# Substitutions in a helical minibinder against a pentapeptide repeat protein

The binder covered a surface of neighbouring strands and their flanking loops on a pentapeptide repeat protein from Thermosporothrix. The surface mixed charged and polar side chains with leucines, valines and glycines. All structures and outcomes below were model predictions, with no experimental test behind them.

Target sequence, possibly one domain of the protein: MTLHSPVIPPKARLHPWAAAQLTAQERYEQMLIEGMRFDGQDARLLHFEQTLCRDTGFRGVESEGIQLVDCRLVDCDLANARWSNGGLHRVTFQKCRMTGFIGTESLFEEVLFHDCMLDLALFRYAVLRHVRFKDCLLQEADLQGAKLTDVRFEGCSLAQVQLSQSRLRDVNIAGCAIDGLRIGMSEVAGLTVDPAQALALVQLFGVKIEWPA

Starting binder: NKEETLEQIKKKAKFADLIAEQLKDVIKELKEVKKEKDDVEDDDDDDDDDDDEIEELEDEIYRLENNIYLLSSMLEHQFDRLPELIEDLKKQ

Modelled complex:
């Protein structure tokens, strides 16, 4: 899988952000957002393009229909942010706190989550295409009904993740913690797993394992 | 419950309409920028200034085309989801 990185101008050419408020339906291009606190704001249909965002708070922000193209978010707090029905293309989240993040019915294409806290995140009915999670905590994340194509989890905790009713194609979870993973037999056809995970899955489906003497 | 499902359907339909409206606006903007680029290319002015302006217009066209791709994908997803919600309503 070749994941395309966001295409962002050098930091010196980005426009420094100065506004205290997000404006609904606004299109922000080539912005540098640093140290801002937007917590609790409500701004629908935001568009960010070619933007670097660092050390910024989005806790509980309501941004239904948010659009991100060629963006990087670094050391940002998106806990309980509500980014439902959004669209993300070539986006990187690095060292972000996304506990309880709501990405319900959002489209993620060519997205990297690196070193992120995604525990309790909601990806119900989302579409993930060409997505990588690296060194992420996804305990109790909910991907019920999501469609995953070409998705890899590397060094992640997927404990108690919900994958019921998902549609999986070329999804690799090898090496991840999967204790309490909720997945049905109809969903596993698209998974790549390691041998220990394979044993855990067959036992989940009611197969008993007896080791020969 | 039925009333919550109906409200979800109404909200999703309104959202799809908003995305379609944005898509139409971006398509219109793309046509305008392409025409502006064509006008610069037909001008008899100095090549150096024209090359910089053409590059800026090409960069804007690239961004608008990416935006159209994303909006189209988001709209397609709404069409995939809305029938599912309608089917859920019929079961209640």

Every substitution was in the binder, whose two helices met the target. Each variant was built from and compared with the incumbent, the best design so far.

## Asparagine 67 to aspartate, leucine 70 to phenylalanine, arginine 81 to histidine

On helix 2, Asn67 lay against target His47, Leu70 against target Gln67 and Gly87, and Arg81 formed a salt bridge with target Glu105. Predicted binding dropped. The binder shifted, with Asp67 pairing with target Arg90 and Phe70 reaching target His89. His81 lost the salt bridge and binder Tyr69 lost its hydrogen bond to target Glu109, which may have outweighed the gains.

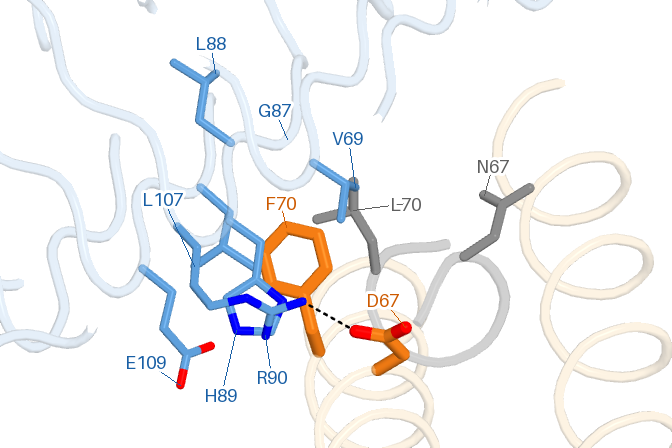
Leucine 70 to phenylalanine and asparagine 67 to aspartate near target His89 and Arg90, with old side chains gray, new ones orange and target residues blue. Dashes in these pictures mark polar contacts in a single prediction; the discussion ignores those that don't recur across predictions.

## Lysine 12 to alanine, leucine 70 to phenylalanine

Lys12, on helix 1, also paired with target Glu105, while Leu70 sat mid-interface. This combination severely impaired modelled binding. Ala12 made no lasting contact, and Phe70 spread onto target His89 as binder Tyr69 came off it. Lost charge pairing and crowding were both plausible causes.

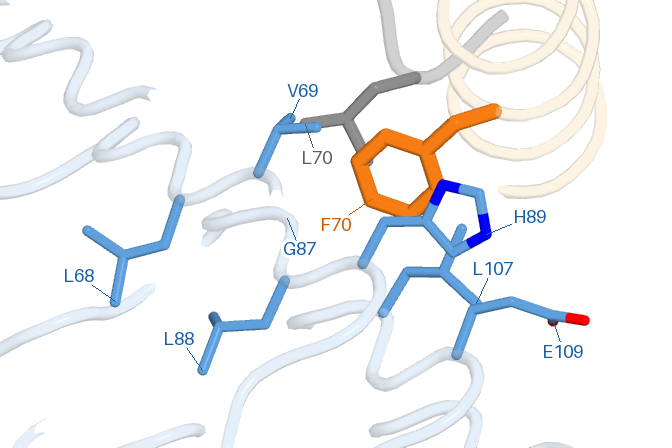
Leucine 70 to phenylalanine beside target Gly87, His89 and Leu107.

## Lysine 11 to arginine, leucine 18 to asparagine, methionine 74 to glutamate

Lys11 had no steady partner, Leu18 touched target Leu45, and Met74 covered target Gly65, Gln67, Gly86 and Gly87. The prediction was a large loss in affinity. No reliable placement emerged. Burying a charge against glycines could have been costly, though glutamate was not tested alone.

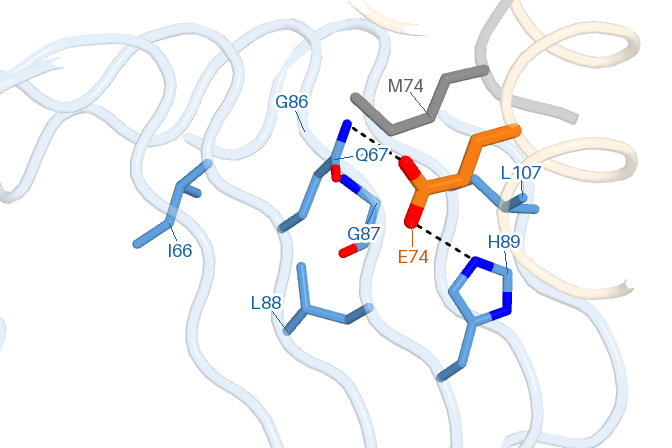
Methionine 74 to glutamate near target Gln67, Gly86 and Gly87.

## Arginine 63 to tyrosine, leucine 64 to isoleucine, arginine 81 to glutamate

Arg63 paired with target Glu29, Leu64 grazed target Arg27, and Arg81 paired with target Glu105. In a word, the computed result was worse. Tyr63 hydrogen-bonded to target Gln50 and Asp70, and Ile64 changed little. Both salt bridges vanished, suggesting that these acidic patches preferred positive partners.

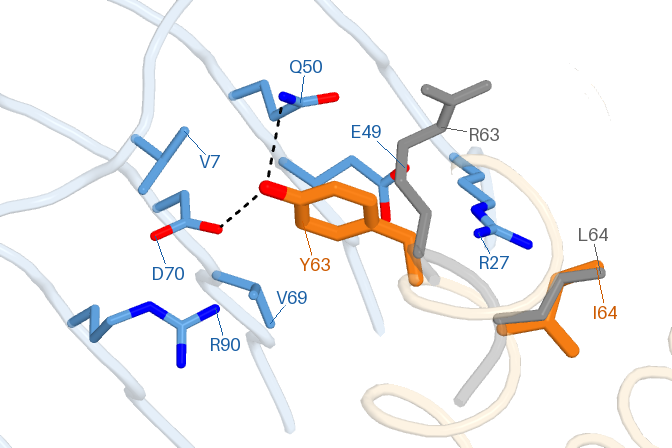
Arginine 63 to tyrosine and leucine 64 to isoleucine near target Arg27, Gln50 and Asp70.

## Tyrosine 69 to phenylalanine, histidine 77 to arginine

Tyr69 rested on target His89 and hydrogen-bonded to target Glu109; His77 hydrogen-bonded to the target backbone at Glu105 and Tyr125. The variant's predicted grip was looser. Phe69 kept only the His89 contact, and Arg77 lost the Glu105 bond, perhaps because its longer side chain fitted that backbone less well.

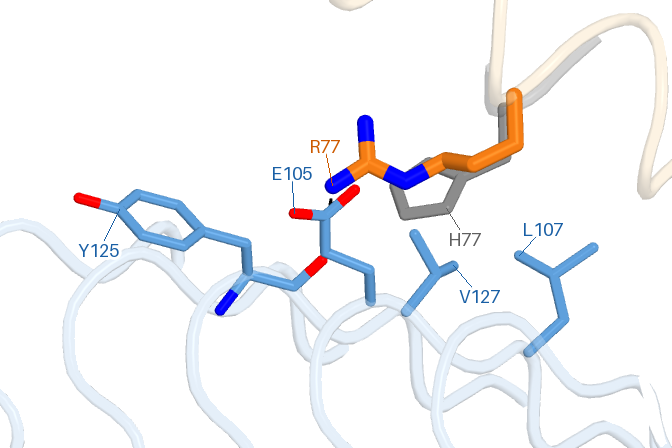
Histidine 77 to arginine among target Glu105, Leu107, Tyr125 and Val127.

## Alanine 16 to isoleucine, aspartate 59 to asparagine

Neither Ala16 on helix 1 nor Asp59 on helix 2 touched the target consistently. Binding rose in the model, and this variant became the incumbent. The new residues also stayed clear, and binder Phe15 left target Leu45, so contacts did not explain the gain. Better internal packing or reduced negative charge were possibilities.

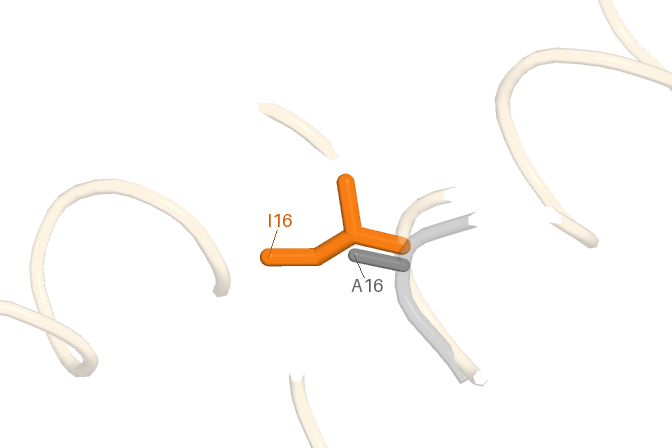
Alanine 16 to isoleucine, with no target residue near enough to draw.

## Tyrosine 69 to serine, leucine 70 to serine

Tyr69 met target His89 and Glu109, and Leu70 now covered target Val69 as well as Gln67 and Gly87. The pair weakened predicted binding. Ser69 lost contact, while Ser70 hydrogen-bonded to target Gln67 and His89. Those bonds apparently could not replace the lost nonpolar packing.

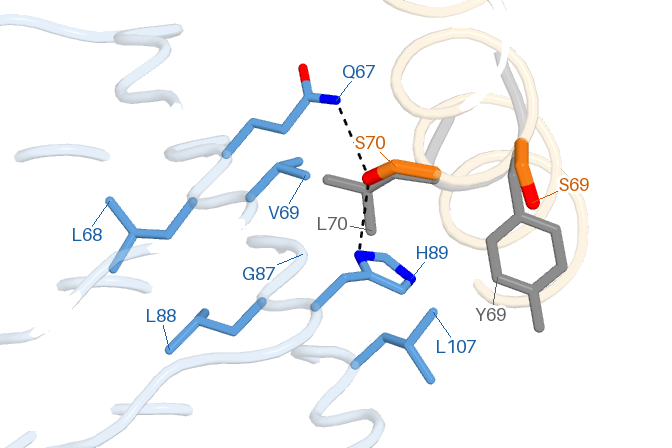
Tyrosine 69 to serine and leucine 70 to serine near target Gln67, Val69 and His89.

## Phenylalanine 15 to leucine, glutamate 29 to aspartate, leucine 70 to tyrosine

Phe15 lay across target Glu64, Gly65 and Asn85, binder Glu29 paired with target Arg27, and Leu70 held its central patch. A large loss in affinity was predicted. Leu15 retained only Asn85, and Asp29 lost its partner. Tyr70 left target Gln67 and Gly87 and hydrogen-bonded to target Arg90. Poorer packing on both helices probably contributed.

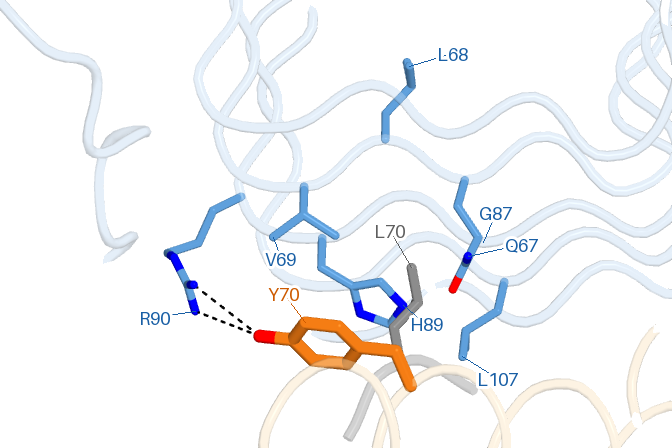
Leucine 70 to tyrosine beside target Val69, His89 and Arg90.

## Lysine 12 to glycine, leucine 70 to glycine

Lys12 now bonded to target Asn85 as well as Glu105, and Leu70 covered target Gln67, Val69 and Gly87. The computed verdict was much worse. The binder found no dependable position, plausibly because glycine removed both side chains and tends to destabilize helices.

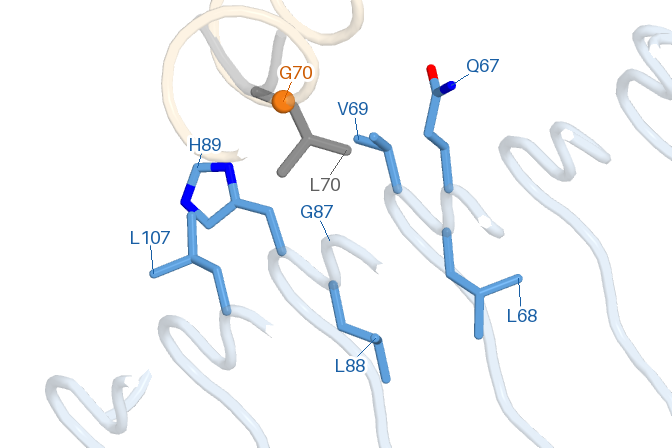
Leucine 70 to glycine, overlaid on the earlier design's pose, near target Gln67, Val69 and Gly87.

## Lysine 12 to leucine, phenylalanine 15 to valine

Lys12 and Phe15 shared target Asn85, with the lysine also reaching target Glu105 and the ring covering target Glu64 and Gly65. The modelled grip loosened. Leu12 had no steady contact and Val15 touched only Asn85, suggesting that these loops needed more than small nonpolar groups.

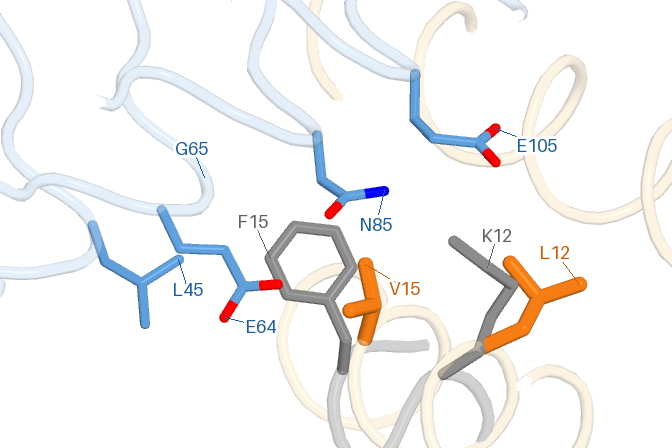
Lysine 12 to leucine and phenylalanine 15 to valine near target Glu64, Asn85 and Glu105.

## Lysine 12 to glutamine, leucine 70 to phenylalanine

Lys12 engaged target Asn85 and Glu105, and Leu70 the patch around target Gly87. Binding fell, according to the model. Neutral Gln12 only brushed lysine's partners. Phe70 added target Leu88, His89 and Leu107, but binder Asn67 and Met74 lost contacts, hinting that the ring disturbed its neighbours.

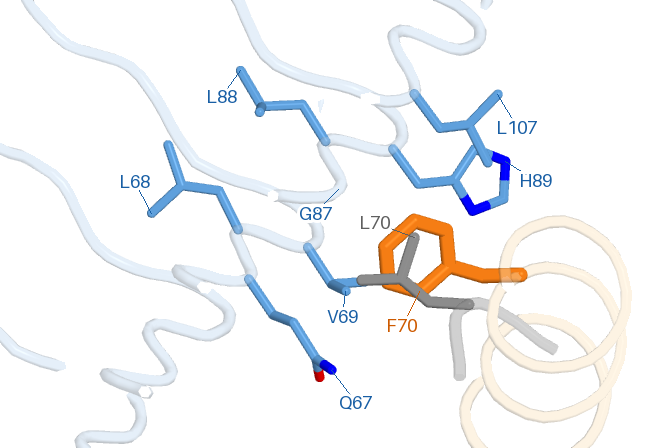
Leucine 70 to phenylalanine among target Val69, Leu88, His89 and Leu107.

## Isoleucine 19 to leucine, alanine 20 to glutamine, proline 83 to glycine

Ile19 grazed target Leu45 and Gln67; Ala20 and Pro83 had no steady target contacts. These substitutions improved predicted binding and joined the incumbent. Leu19 just brushed Gln67, the others stayed clear, and binder Asp80 gained a salt bridge to target Lys147. Removing proline may have relaxed helix 2, but no substitution could be credited alone.

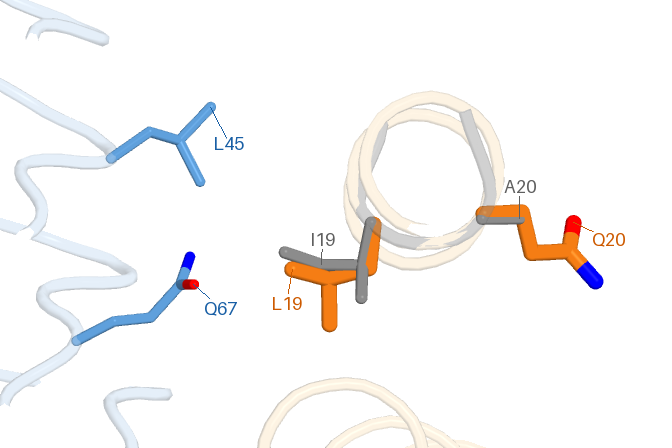
Isoleucine 19 to leucine and alanine 20 to glutamine, with target Leu45 and Gln67.

## Lysine 12 to proline, glutamate 29 to serine, leucine 70 to phenylalanine

Binder Lys12 and Glu29 paired with target Glu105 and Arg27, respectively, and Leu70 covered the centre. Affinity was predicted to fall steeply. Both salt bridges disappeared, and Phe70 moved off target Gln67 and Val69. Proline probably also strained helix 1, although binder Lys11 and Lys14 found target Glu64.

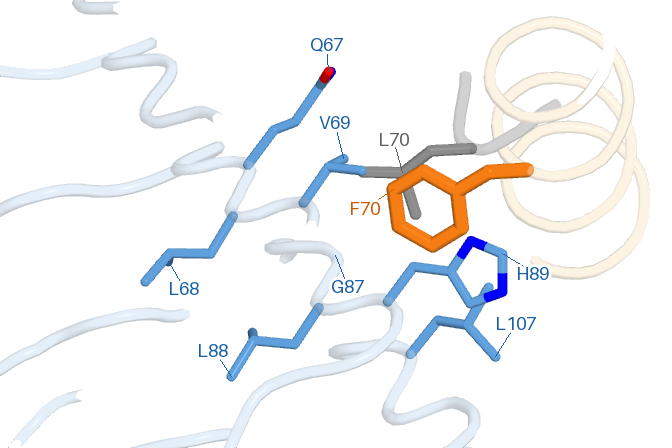
Leucine 70 to phenylalanine near target Gly87, Leu88 and His89.

## Phenylalanine 15 to aspartate, leucine 70 to methionine

Phe15 covered the target's Glu64 loop, and Leu70 its Gln67, Val69 and Gly87. The prediction, in short, was worse. Met70 preserved leucine's contacts and added target Leu88. Asp15 gave up the ring's packing and put negative charge beside Glu64, making it the likelier cause.

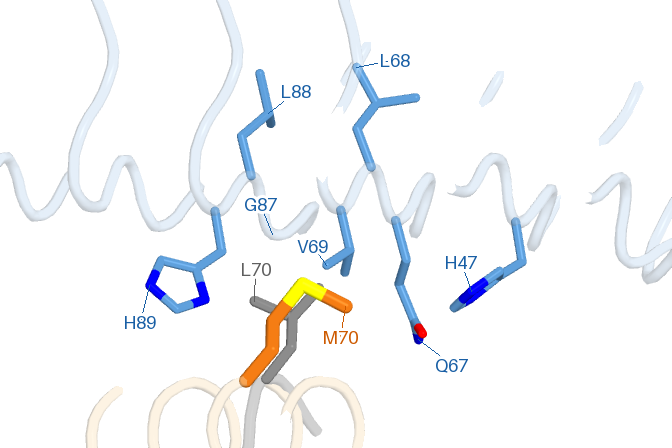
Leucine 70 to methionine beside target Gln67, Val69, Gly87 and Leu88.

## Glutamate 29 to aspartate, tyrosine 69 to glutamate

Binder Glu29 paired with target Arg27, and Tyr69 met target His89 and Glu109. The predicted grip was about as tight as before, and the incumbent stayed. Asp29 lost the salt bridge and Glu69 only grazed His89, while binder Asn67 and Leu71 gained contacts with target Gln67. The original contacts thus seemed replaceable, pointing toward positions 77 and 70 in the earlier paired Tyr69 variants.

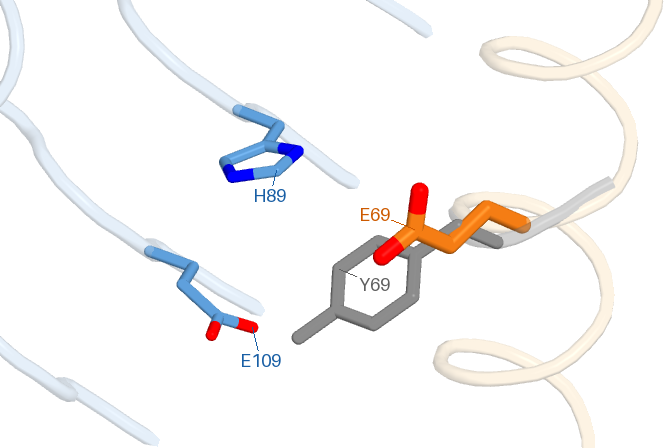
Tyrosine 69 to glutamate near target His89 and Glu109.

## Lysine 12 to arginine, glutamine 78 to glutamate, arginine 81 to isoleucine

All three original residues converged on target Glu105, Lys12 and Arg81 through salt bridges and Gln78 through its backbone. Modelled binding declined. Arg12 kept its bridge but lost target Asn85, to which Glu78 now bonded; Ile81 merely leaned on Glu105. Making the binder more negative around this glutamate was probably unfavourable.

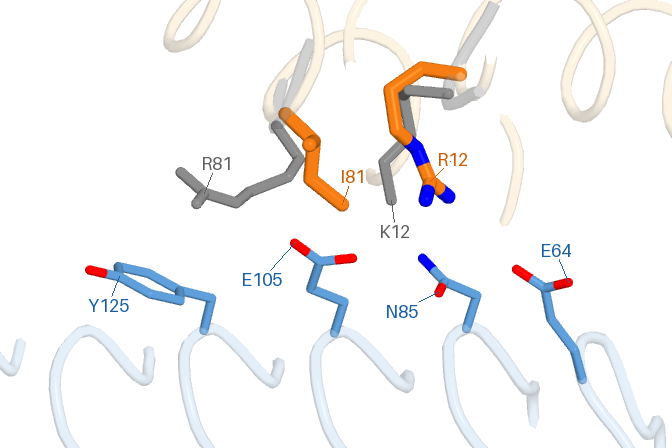
Lysine 12 to arginine and arginine 81 to isoleucine near target Asn85, Glu105 and Tyr125.

## Leucine 18 to phenylalanine, serine 73 to leucine, aspartate 80 to valine

Leu18 skimmed target Leu45, Ser73 skimmed target Leu107 and Glu109, and Asp80 paired with target Lys147. The set left predicted binding essentially unmoved and was not kept. Phe18 and Leu73 settled more fully onto those partners, while Val80 lost contact. Either the effects cancelled or each mattered little.

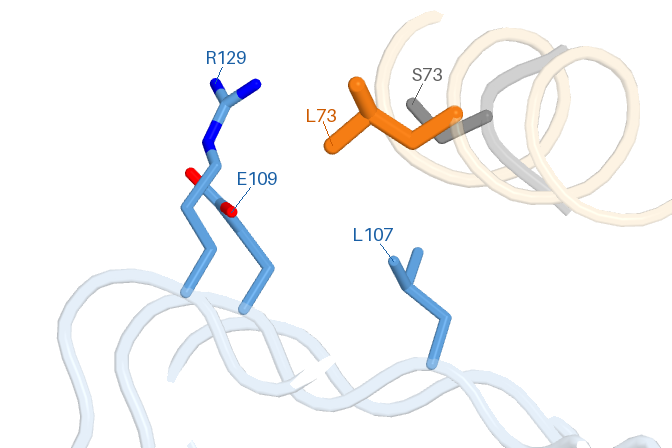
Serine 73 to leucine beside target Leu107, Glu109 and Arg129.

## Tyrosine 62 to phenylalanine, histidine 77 to methionine, arginine 81 to lysine

Tyr62 hydrogen-bonded to target Arg90, while His77 and Arg81 engaged target Glu105 and Tyr125. The model indicated a loss in affinity. Phe62 touched target Val7 instead, Met77 packed broadly without the backbone bonds, and Lys81 formed no salt bridge. Precise polar geometry seemed to matter beyond bulk or charge.

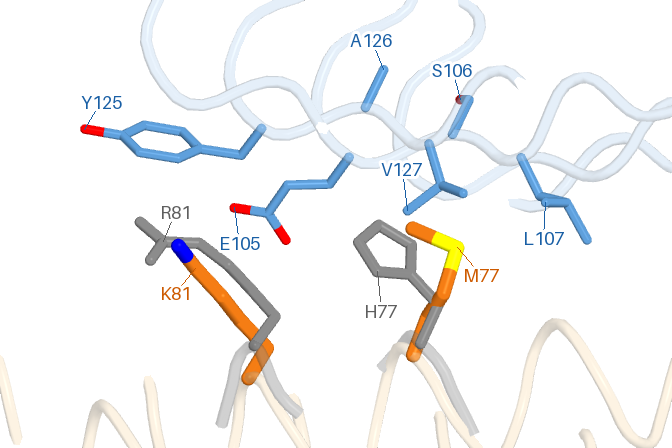
Histidine 77 to methionine and arginine 81 to lysine near target Glu105, Tyr125 and Val127.

## The resulting design

The best design carried alanine 16 to isoleucine, isoleucine 19 to leucine, alanine 20 to glutamine, aspartate 59 to asparagine and proline 83 to glycine. It was predicted to bind far better than the start, with a confidently modelled interface, although none of these positions made substantial target contact.

Final binder: NKEETLEQIKKKAKFIDLLQEQLKDVIKELKEVKKEKDDVEDDDDDDDDDDDEIEELENEIYRLENNIYLLSSMLEHQFDRLGELIEDLKKQ

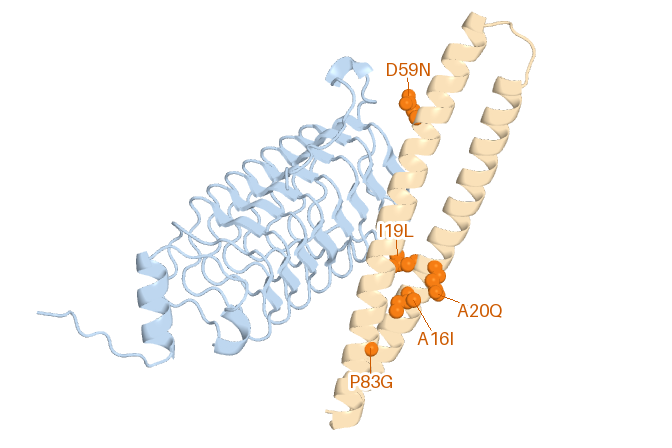
The final complex, with the target pale blue, the binder pale orange and side chains that differ from the start as orange spheres.

## What the predictions favoured

Because substitutions came in groups, preferences at single positions remained inferences. The predictions favoured moderate-sized nonpolar side chains at the binder's centre: Leu70 over target Gln67, Val69 and Gly87, and Met74 over the adjoining glycines. Phe15's broad ring suited the target loops at Gly65 and Asn85.

Around target Glu105, they favoured positive Lys12 and Arg81, with His77 bonding to the backbone. Binder Arg63 appeared to suit target Glu29. Binder positions 18, 29, 69, 73 and 80 tolerated some change, and the gains came from outside the main contacts.

The predictions argued against aromatic or very small residues at binder position 70, acids at 15, 74 or 81, glycine or proline at 12, and trading the polar bonds around target Glu105 for extra packing.